User: My target is a DUF1643 domain-containing protein from Bradyrhizobium: MEAMKSAIISSCGLYRYDLRRDWDANLQPLVLGMLKPSKADHKIDDPTIVRGVYRAKTMNCGSLIVWNLGAGRATEPQDWMAMPDPIGPDNDRHIRDILTECKERNGIAVAGWGVYGDFMNRDLAAMEIAHTVQLPGSRGPVEQIPDDSVLKNTYYRVIDKPSASSGL

The starting design is a 70-residue minibinder: MSNITPEQFEEVYQKALADAKSQLEFGKENGIEAKDLDDFDLGMIAIAFGVSDEAIRKALMKRIKEELSK

Structure prediction before any mutation:
Amino acid sequence: MEAMKSAIISSCGLYRYDLRRDWDANLQPLVLGMLKPSKADHKIDDPTIVRGVYRAKTMNCGSLIVWNLGAGRATEPQDWMAMPDPIGPDNDRHIRDILTECKERNGIAVAGWGVYGDFMNRDLAAMEIAHTVQLPGSRGPVEQIPDDSVLKNTYYRVIDKPSASSGL
Amino acid sequence: MSNITPEQFEEVYQKALADAKSQLEFGKENGIEAKDLDDFDLGMIAIAFGVSDEAIRKALMKRIKEELSK
Repeated sequence: MEAMKSAIISSCGLYRYDLRRDWDANLQPLVLGMLKPSKADHKIDDPTIVRGVYRAKTMNCGSLIVWNLGAGRATEPQDWMAMPDPIGPDNDRHIRDILTECKERNGIAVAGWGVYGDFMNRDLAAMEIAHTVQLPGSRGPVEQIPDDSVLKNTYYRVIDKPSASSGL
Repeated sequence: MSNITPEQFEEVYQKALADAKSQLEFGKENGIEAKDLDDFDLGMIAIAFGVSDEAIRKALMKRIKEELSK
């Protein structure tokens, strides 16, 4: 395991912009975009982070870097959506910095935010940032990208669809 | 992955299922309650095994979910 743990949390404690687990600097990072922060911080893992580390290791990655559509710290999505500012004033800047790092390190970028990602058009905002930093696999206009139009390359992928048609 | 034969799908399915079982075991070993894998976990497994086509991904996730619920 032997991971180094870090996180960037706002001085007021309300926002977590960046969470990292690092164990092999010679391997590319797994860069995971989620809906909102879990309970994890610079010292404590929760089930979401434990599973993310497991996945990063099975994908032959040397680190996990987690960012969120909104940086507001809340237990449940509905509580997060009810925050006065669920996004956070610095969140878009941190997203840009993380995705730029992903590109520079040839990392694997994954959009993992799920069905609530269209809240406040955050899914579109994040995809626009990914396109702006020219991540491979962030092709085309954001509004035309289906959930799984991602190339098999290691830089960016969309995992879930919005739930509007989720009759599965 | 635009076309996949039933044999190719079955091969990917067996590998992905084994990985899903390993993830459940990892959760237990690390003191984490590993109930059911959710759609995020299953989607990440599909990506890890190179399945980016939505229809194939959903078929894979459905079969894994069904098998694990037995």

What does the site look like?

Expert: Binder helix 1 lies against the target's V50, Y54 and R55. Helix 2 reaches a hydrophobic patch including target L32, M34 and V110, while binder D38 and D41 pair with target R51. All structures and outcomes here are computed, with nothing measured in a lab. Each step is compared with the best design so far, called the reference.

User: Binder D19 hydrogen-bonds to target Y54 and pairs with R55, while binder M44 rests against target R55, V110 and I159. Do D19->F and M44->W make the association less stable?

Expert: Yes, it is predicted to be far less stable, so the start remains the reference. No reliable placement emerges. Losing a salt bridge or crowding the patch with tryptophan could each be responsible.

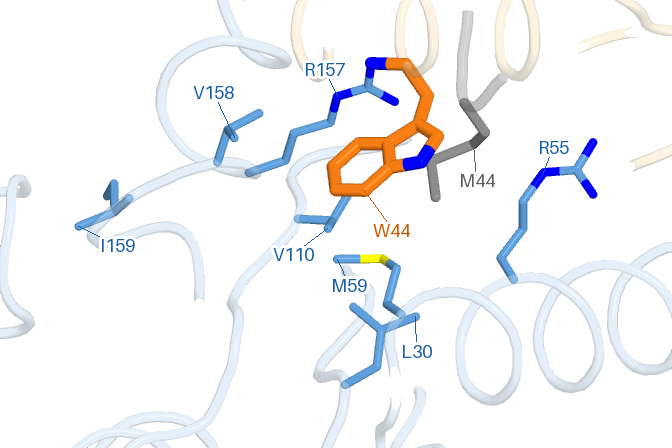
M44->W near target R55, V110 and I159, with the old side chain gray, the new one orange and target residues blue. Dashes in these pictures mark polar contacts in a single prediction; the text goes by what most predictions agree on, which may be fewer bonds.

User: Is the interaction likely to be reinforced by pairing D19->F with G50->E, at a binder loop position with no steady contact?

Expert: No, it is predicted to be badly undermined, again without a trustworthy pose. The shared change casts suspicion on losing the aspartate's polar bonds, though neither step isolates it.

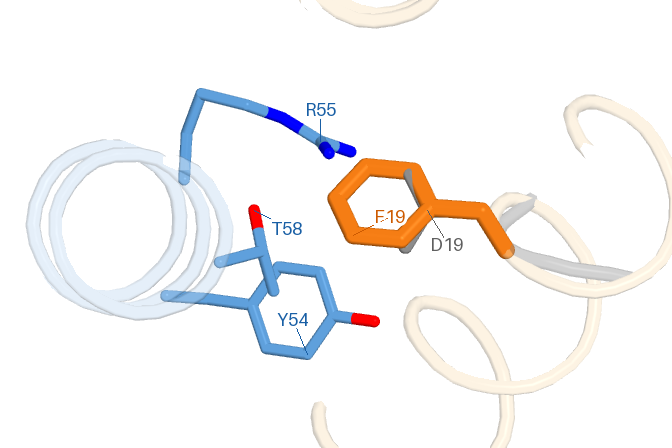
D19->F, laid onto the earlier pose, beside target Y54, R55 and T58.

User: Binder I47 touches target R157 and I159, and binder R57 grazes target V158. What do I47->D and R57->Q do to affinity?

Expert: Nothing meaningful; predicted affinity holds steady and the reference stays. Binder D47 forms a salt bridge with target R157, while Q57 has no steady partner. The new charge pair may offset lost packing as the binder shifts.

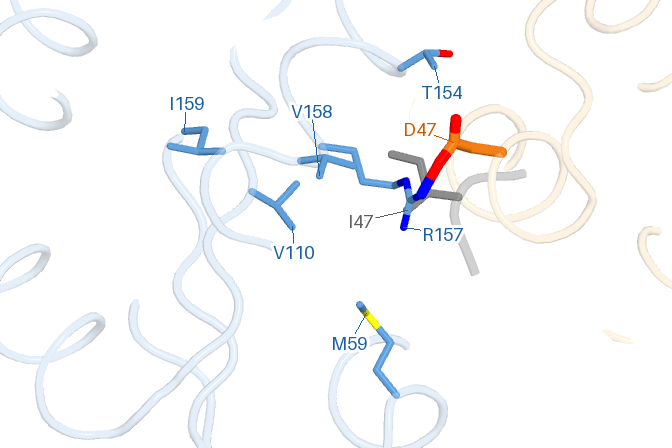
I47->D near target V110, R157 and I159.

User: In the model, do I47->V at that same position and E54->F, at a helix 3 position without steady contact, tighten or loosen the complex?

Expert: Neither; the modelled complex is about as tight, so neither change is kept. The binder shifts, its V47 meets target Y156, and F54 finds no lasting partner. A smaller hydrophobic residue seems tolerable at 47.

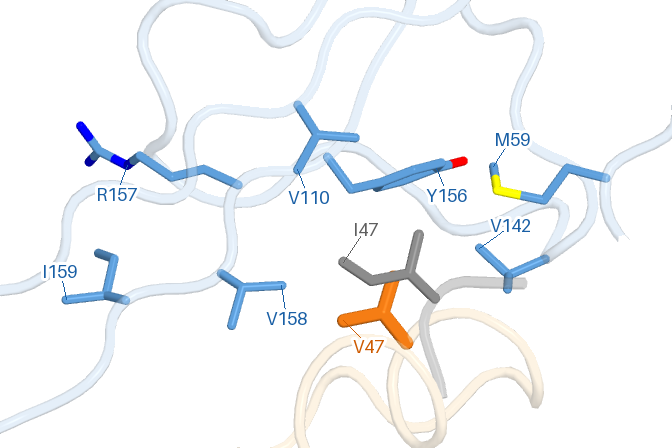
I47->V near target V110, Y156 and R157.

User: Binder S22 hydrogen-bonds to target Y54, and binder Q23 lies against that ring while bonding to target R55. Suppose someone swaps in S22->Y and Q23->I. Is that an upgrade?

Expert: No, a large predicted downgrade, with no dependable pose. Tyrosine may crowd target Y54, and isoleucine's side chain cannot replace the hydrogen bond to R55.

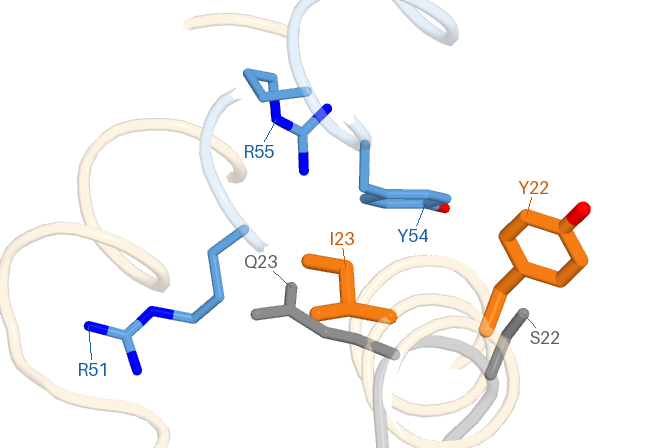
S22->Y and Q23->I beside target R51, Y54 and R55.

User: Binder D39 in helix 2 and K58 in helix 3 have no steady contacts. Do D39->N and K58->R make the association less stable?

Expert: No, the predicted association becomes more stable, and both changes enter the reference. In a shifted pose, binder N39 touches target L151 and T154, bonds to the backbone of K152, and uses its own backbone to bond to Y156. Binder R58 brushes target P146 and L151. An amide can donate hydrogen bonds where aspartate cannot, which may suit this target loop, but either change could contribute.

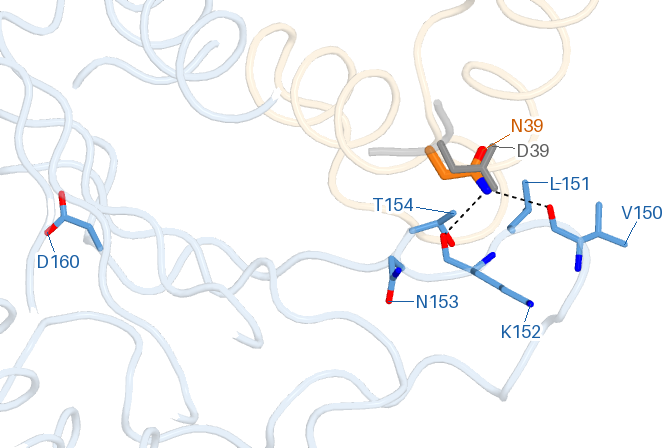
D39->N beside target L151, K152 and T154.

User: In the binder's loop, G50 and S52 both skim target L168, and S52 also skims E143. What do G50->Y and S52->L do to affinity?

Expert: They lower predicted affinity and are dropped. Binder Y50 reaches target M59, V158 and K161, and binder L52 meets target L168. However, helix 2 loses contacts with target V110 and M59, suggesting that peripheral gains come at the expense of central packing.

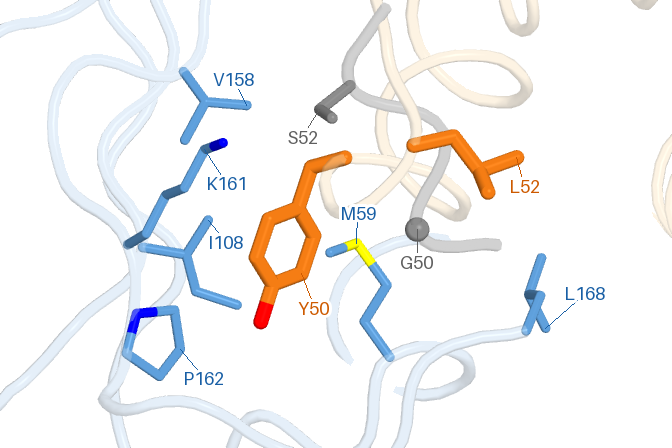
G50->Y and S52->L near target M59, K161 and L168, with the old binder laid onto the new pose.

User: Binder N39 holds the target loop around K152, and binder A48 touches target M59. Do N39->L and A48->I tighten or loosen the modelled complex?

Expert: They loosen it in the model. Binder L39 still touches target L151 but loses its hydrogen bonds, while binder I48 meets target R55 and M59. The missing bonds or the extra bulk at 48 could explain this.

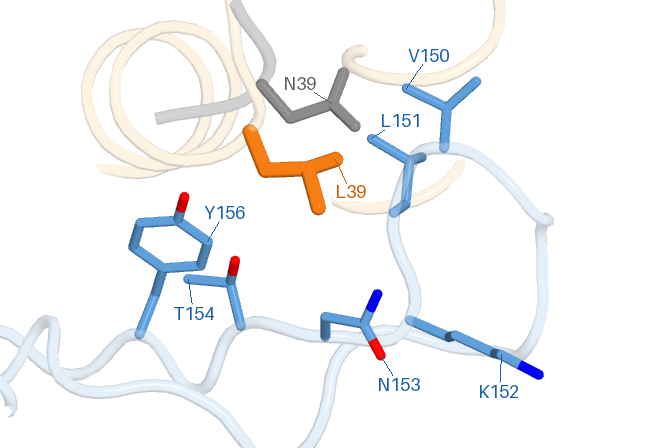
N39->L beside target L151, K152 and Y156.

User: Binder Q23 engages target Y54 and R55, and binder I47 now sits against target V110, Y156 and V158. Would Q23->W with I47->W be an upgrade?

Expert: No, a large downgrade is predicted. Binder W23 contacts target R51 and Y54 without bonding to R55, and binder W47 trades target V110 for M59. Binder M44 and A48 also lose contacts, so the large rings may displace helix 2.

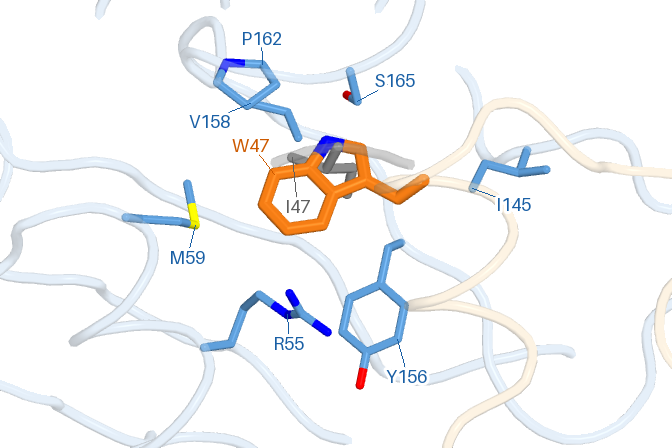
I47->W near target M59, Y156 and V158.

User: Binder F40 nestles against target M34 and G112, with a backbone bond to Y156, and binder R57 pairs with target E143. Do F40->M and R57->M make the association less stable?

Expert: No, computed stability is about the same, and the reference stands. Binder M40 contacts target L32, M34 and G112, so another hydrophobic side chain apparently serves. The salt bridge from 57 disappears, suggesting it is dispensable.

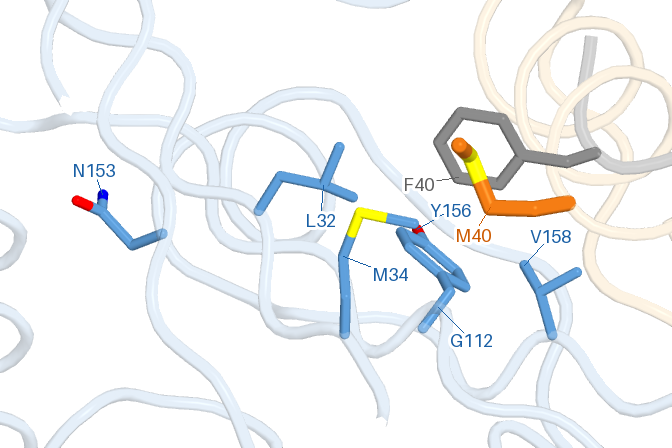
F40->M among target L32, M34 and G112.

User: Binder D19 still bonds to target Y54 and R55, and binder A48 touches target M59. Is the interaction likely to be reinforced by D19->W and A48->Y?

Expert: No, it is expected to be severely undermined. Binder W19 bonds to target T58 instead, and binder Y48 stays against target M59. Helix 1 loses its salt bridge and several hydrogen bonds, which the rearranged contacts apparently cannot replace.

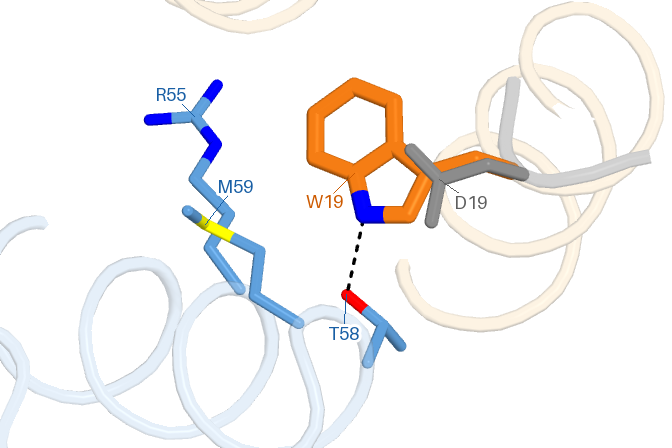
D19->W near target R55, T58 and M59, with the old binder laid onto the new pose.

User: Binder loop residue A34 has no steady contact, and binder E54 now grazes target Q144. Is the interaction likely to be reinforced by A34->Q and E54->F?

Expert: Yes, it is predicted to be reinforced, and both join the reference. Binder Q34 lightly touches target R51, while binder F54 rests on target E143. Removing a negative charge near that glutamate may help. E54->F brings no gain in its earlier pairing, so the altered pose or the accompanying change may matter.

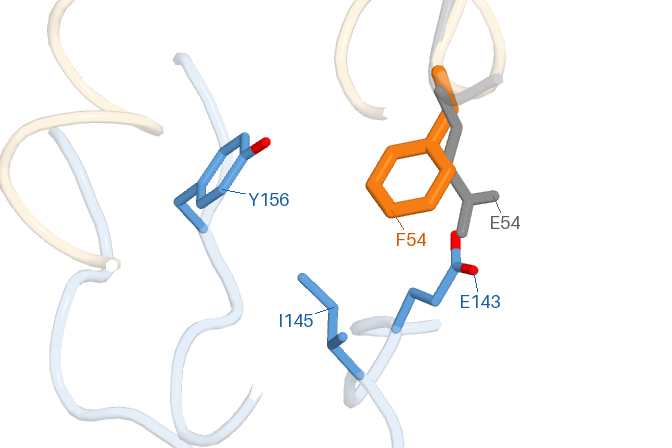
E54->F near target E143, I145 and Y156, with the old binder laid onto the new pose.

User: Binder Q23 contacts target Y54 and R55, and binder N39 contacts target L151 and K152. What do Q23->G and N39->D do to affinity?

Expert: They lower it in the prediction. Binder G23 only brushes target Y54, and binder D39 lets go of the loop. The salt bridge from binder D38 to target R51 also breaks. Removing both amides plausibly weakens two separate anchors.

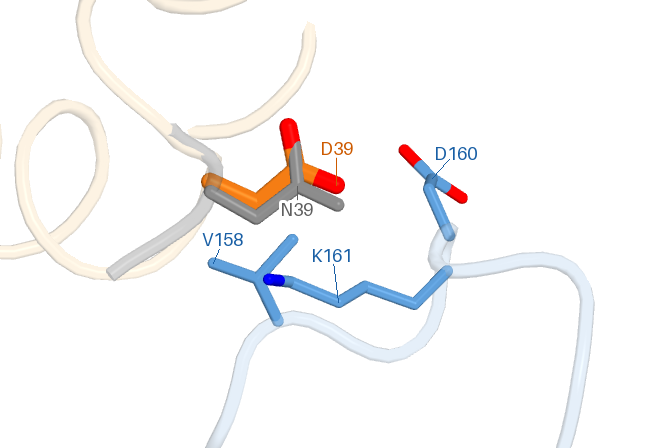
N39->D with target V158, D160 and K161, the old binder laid onto the new pose.

User: At those same positions, do Q23->I and N39->D tighten or loosen the complex?

Expert: They loosen the modelled complex greatly. Binder I23 lies against target R51 and Y54 without bonding to R55, and binder D39 merely skims the loop. Every replacement of Q23 accompanies a loss, suggesting its amide matters, though it never changes alone.

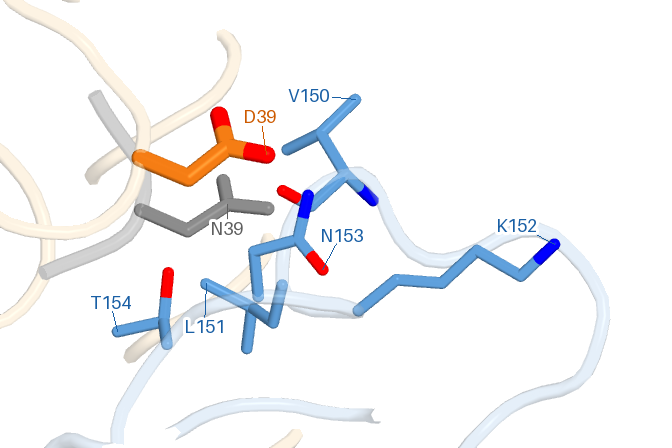
N39->D beside target V150, L151, K152 and N153.

User: Binder V12 touches target L168, and binder F26 covers target V50 and Y54. Suppose someone swaps in V12->F and F26->E. Is that an upgrade?

Expert: No, a steep predicted downgrade, with a pose too uncertain to read contacts from. Putting a charge where a ring covers nonpolar surface is a plausible cause, though bulk at 12 may contribute.

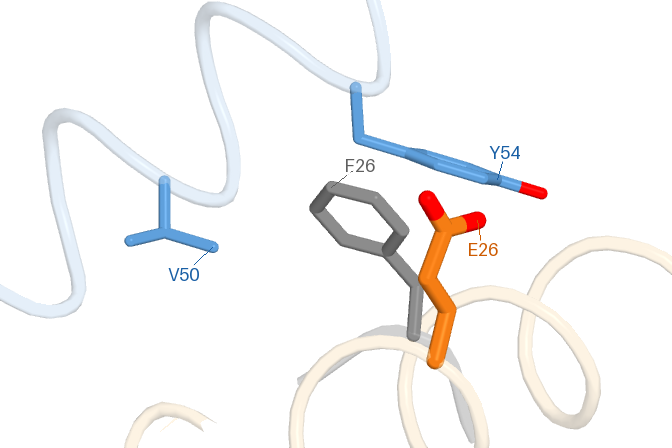
F26->E beside target V50 and Y54.

User: Binder N30 touches target V50, and binder M44 fits against target L30, R55 and V110. Do N30->E and M44->Q make the association less stable?

Expert: Yes, far less stable in the prediction. Binder E30 still touches target V50, but binder Q44 retains only target R55, and binder I47 loses target V110. A polar amide probably suits this hydrophobic patch poorly, although the new charge at 30 cannot be ruled out.

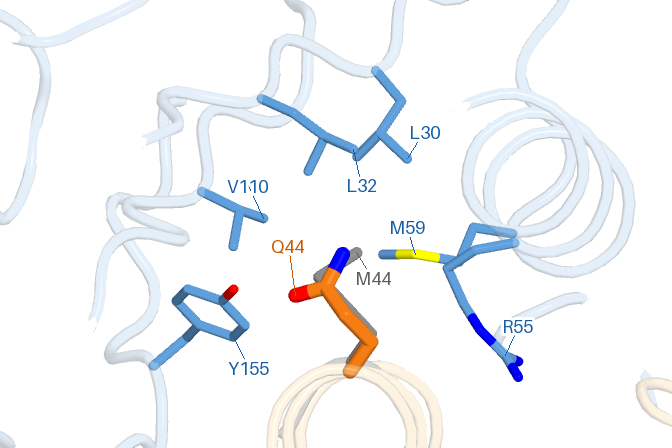
M44->Q near target L30, R55 and V110.

User: Binder S22 hydrogen-bonds to target Y54, and binder F26 lies over target V50 and Y54. Is the interaction likely to be reinforced by S22->A and F26->W?

Expert: Yes, the model predicts reinforcement, and both changes are kept. Binder W26 spans target V50, R51 and Y54, while binder A22 only grazes Y54. Hydrogen bonds to that tyrosine from binder positions 19, 22 and 23 disappear, so broader aromatic packing may outweigh them.

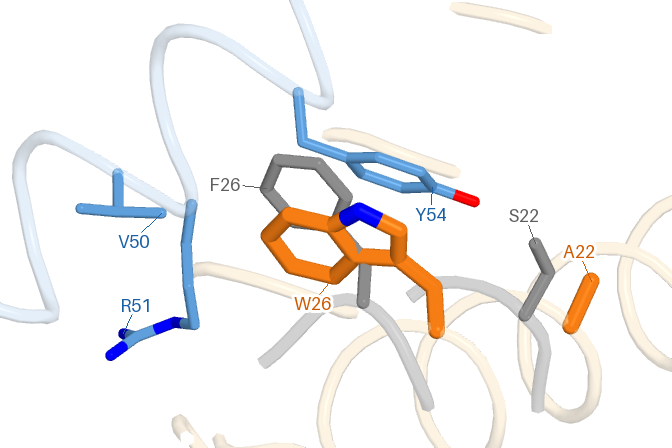
S22->A and F26->W beside target V50, R51 and Y54.

User: Which design is best overall?

Expert: The reference carrying S22->A, F26->W, A34->Q, D39->N, E54->F and K58->R has a confidently modelled interface and is predicted to bind far better than the start: MSNITPEQFEEVYQKALADAKAQLEWGKENGIEQKDLDNFDLGMIAIAFGVSDFAIRRALMKRIKEELSK

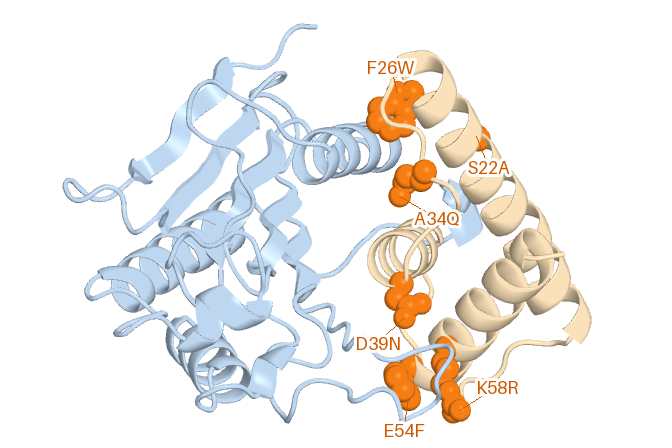
The final complex, with the target pale blue, the binder pale orange and side chains that differ from the start as orange spheres.

User: What does this target want from a binder?

Expert: Because the changes come in pairs, individual preferences are inferences. On helix 1, the predictions favor a broad aromatic at 26 over target V50, R51 and Y54, with binder D19 and Q23 as polar partners for target R55. Binder D38 and D41 supply negative charges for target R51.

On helix 2, they favor hydrophobic residues at 40 and 44 against target L30, L32, M34 and V110: phenylalanine or methionine at 40, and methionine at 44. A small residue at 48 appears to suit target M59, and asparagine at 39 bonds to the target loop's backbone. On helix 3, F54 and R58 meet the target around P146, with R58 also pairing with target D148.

The predictions argue against bulky residues at binder positions 19, 47 and 48, enlarging the loop at 50 and 52, polar replacements at 26 or 44, and giving up the amides at 23 and 39.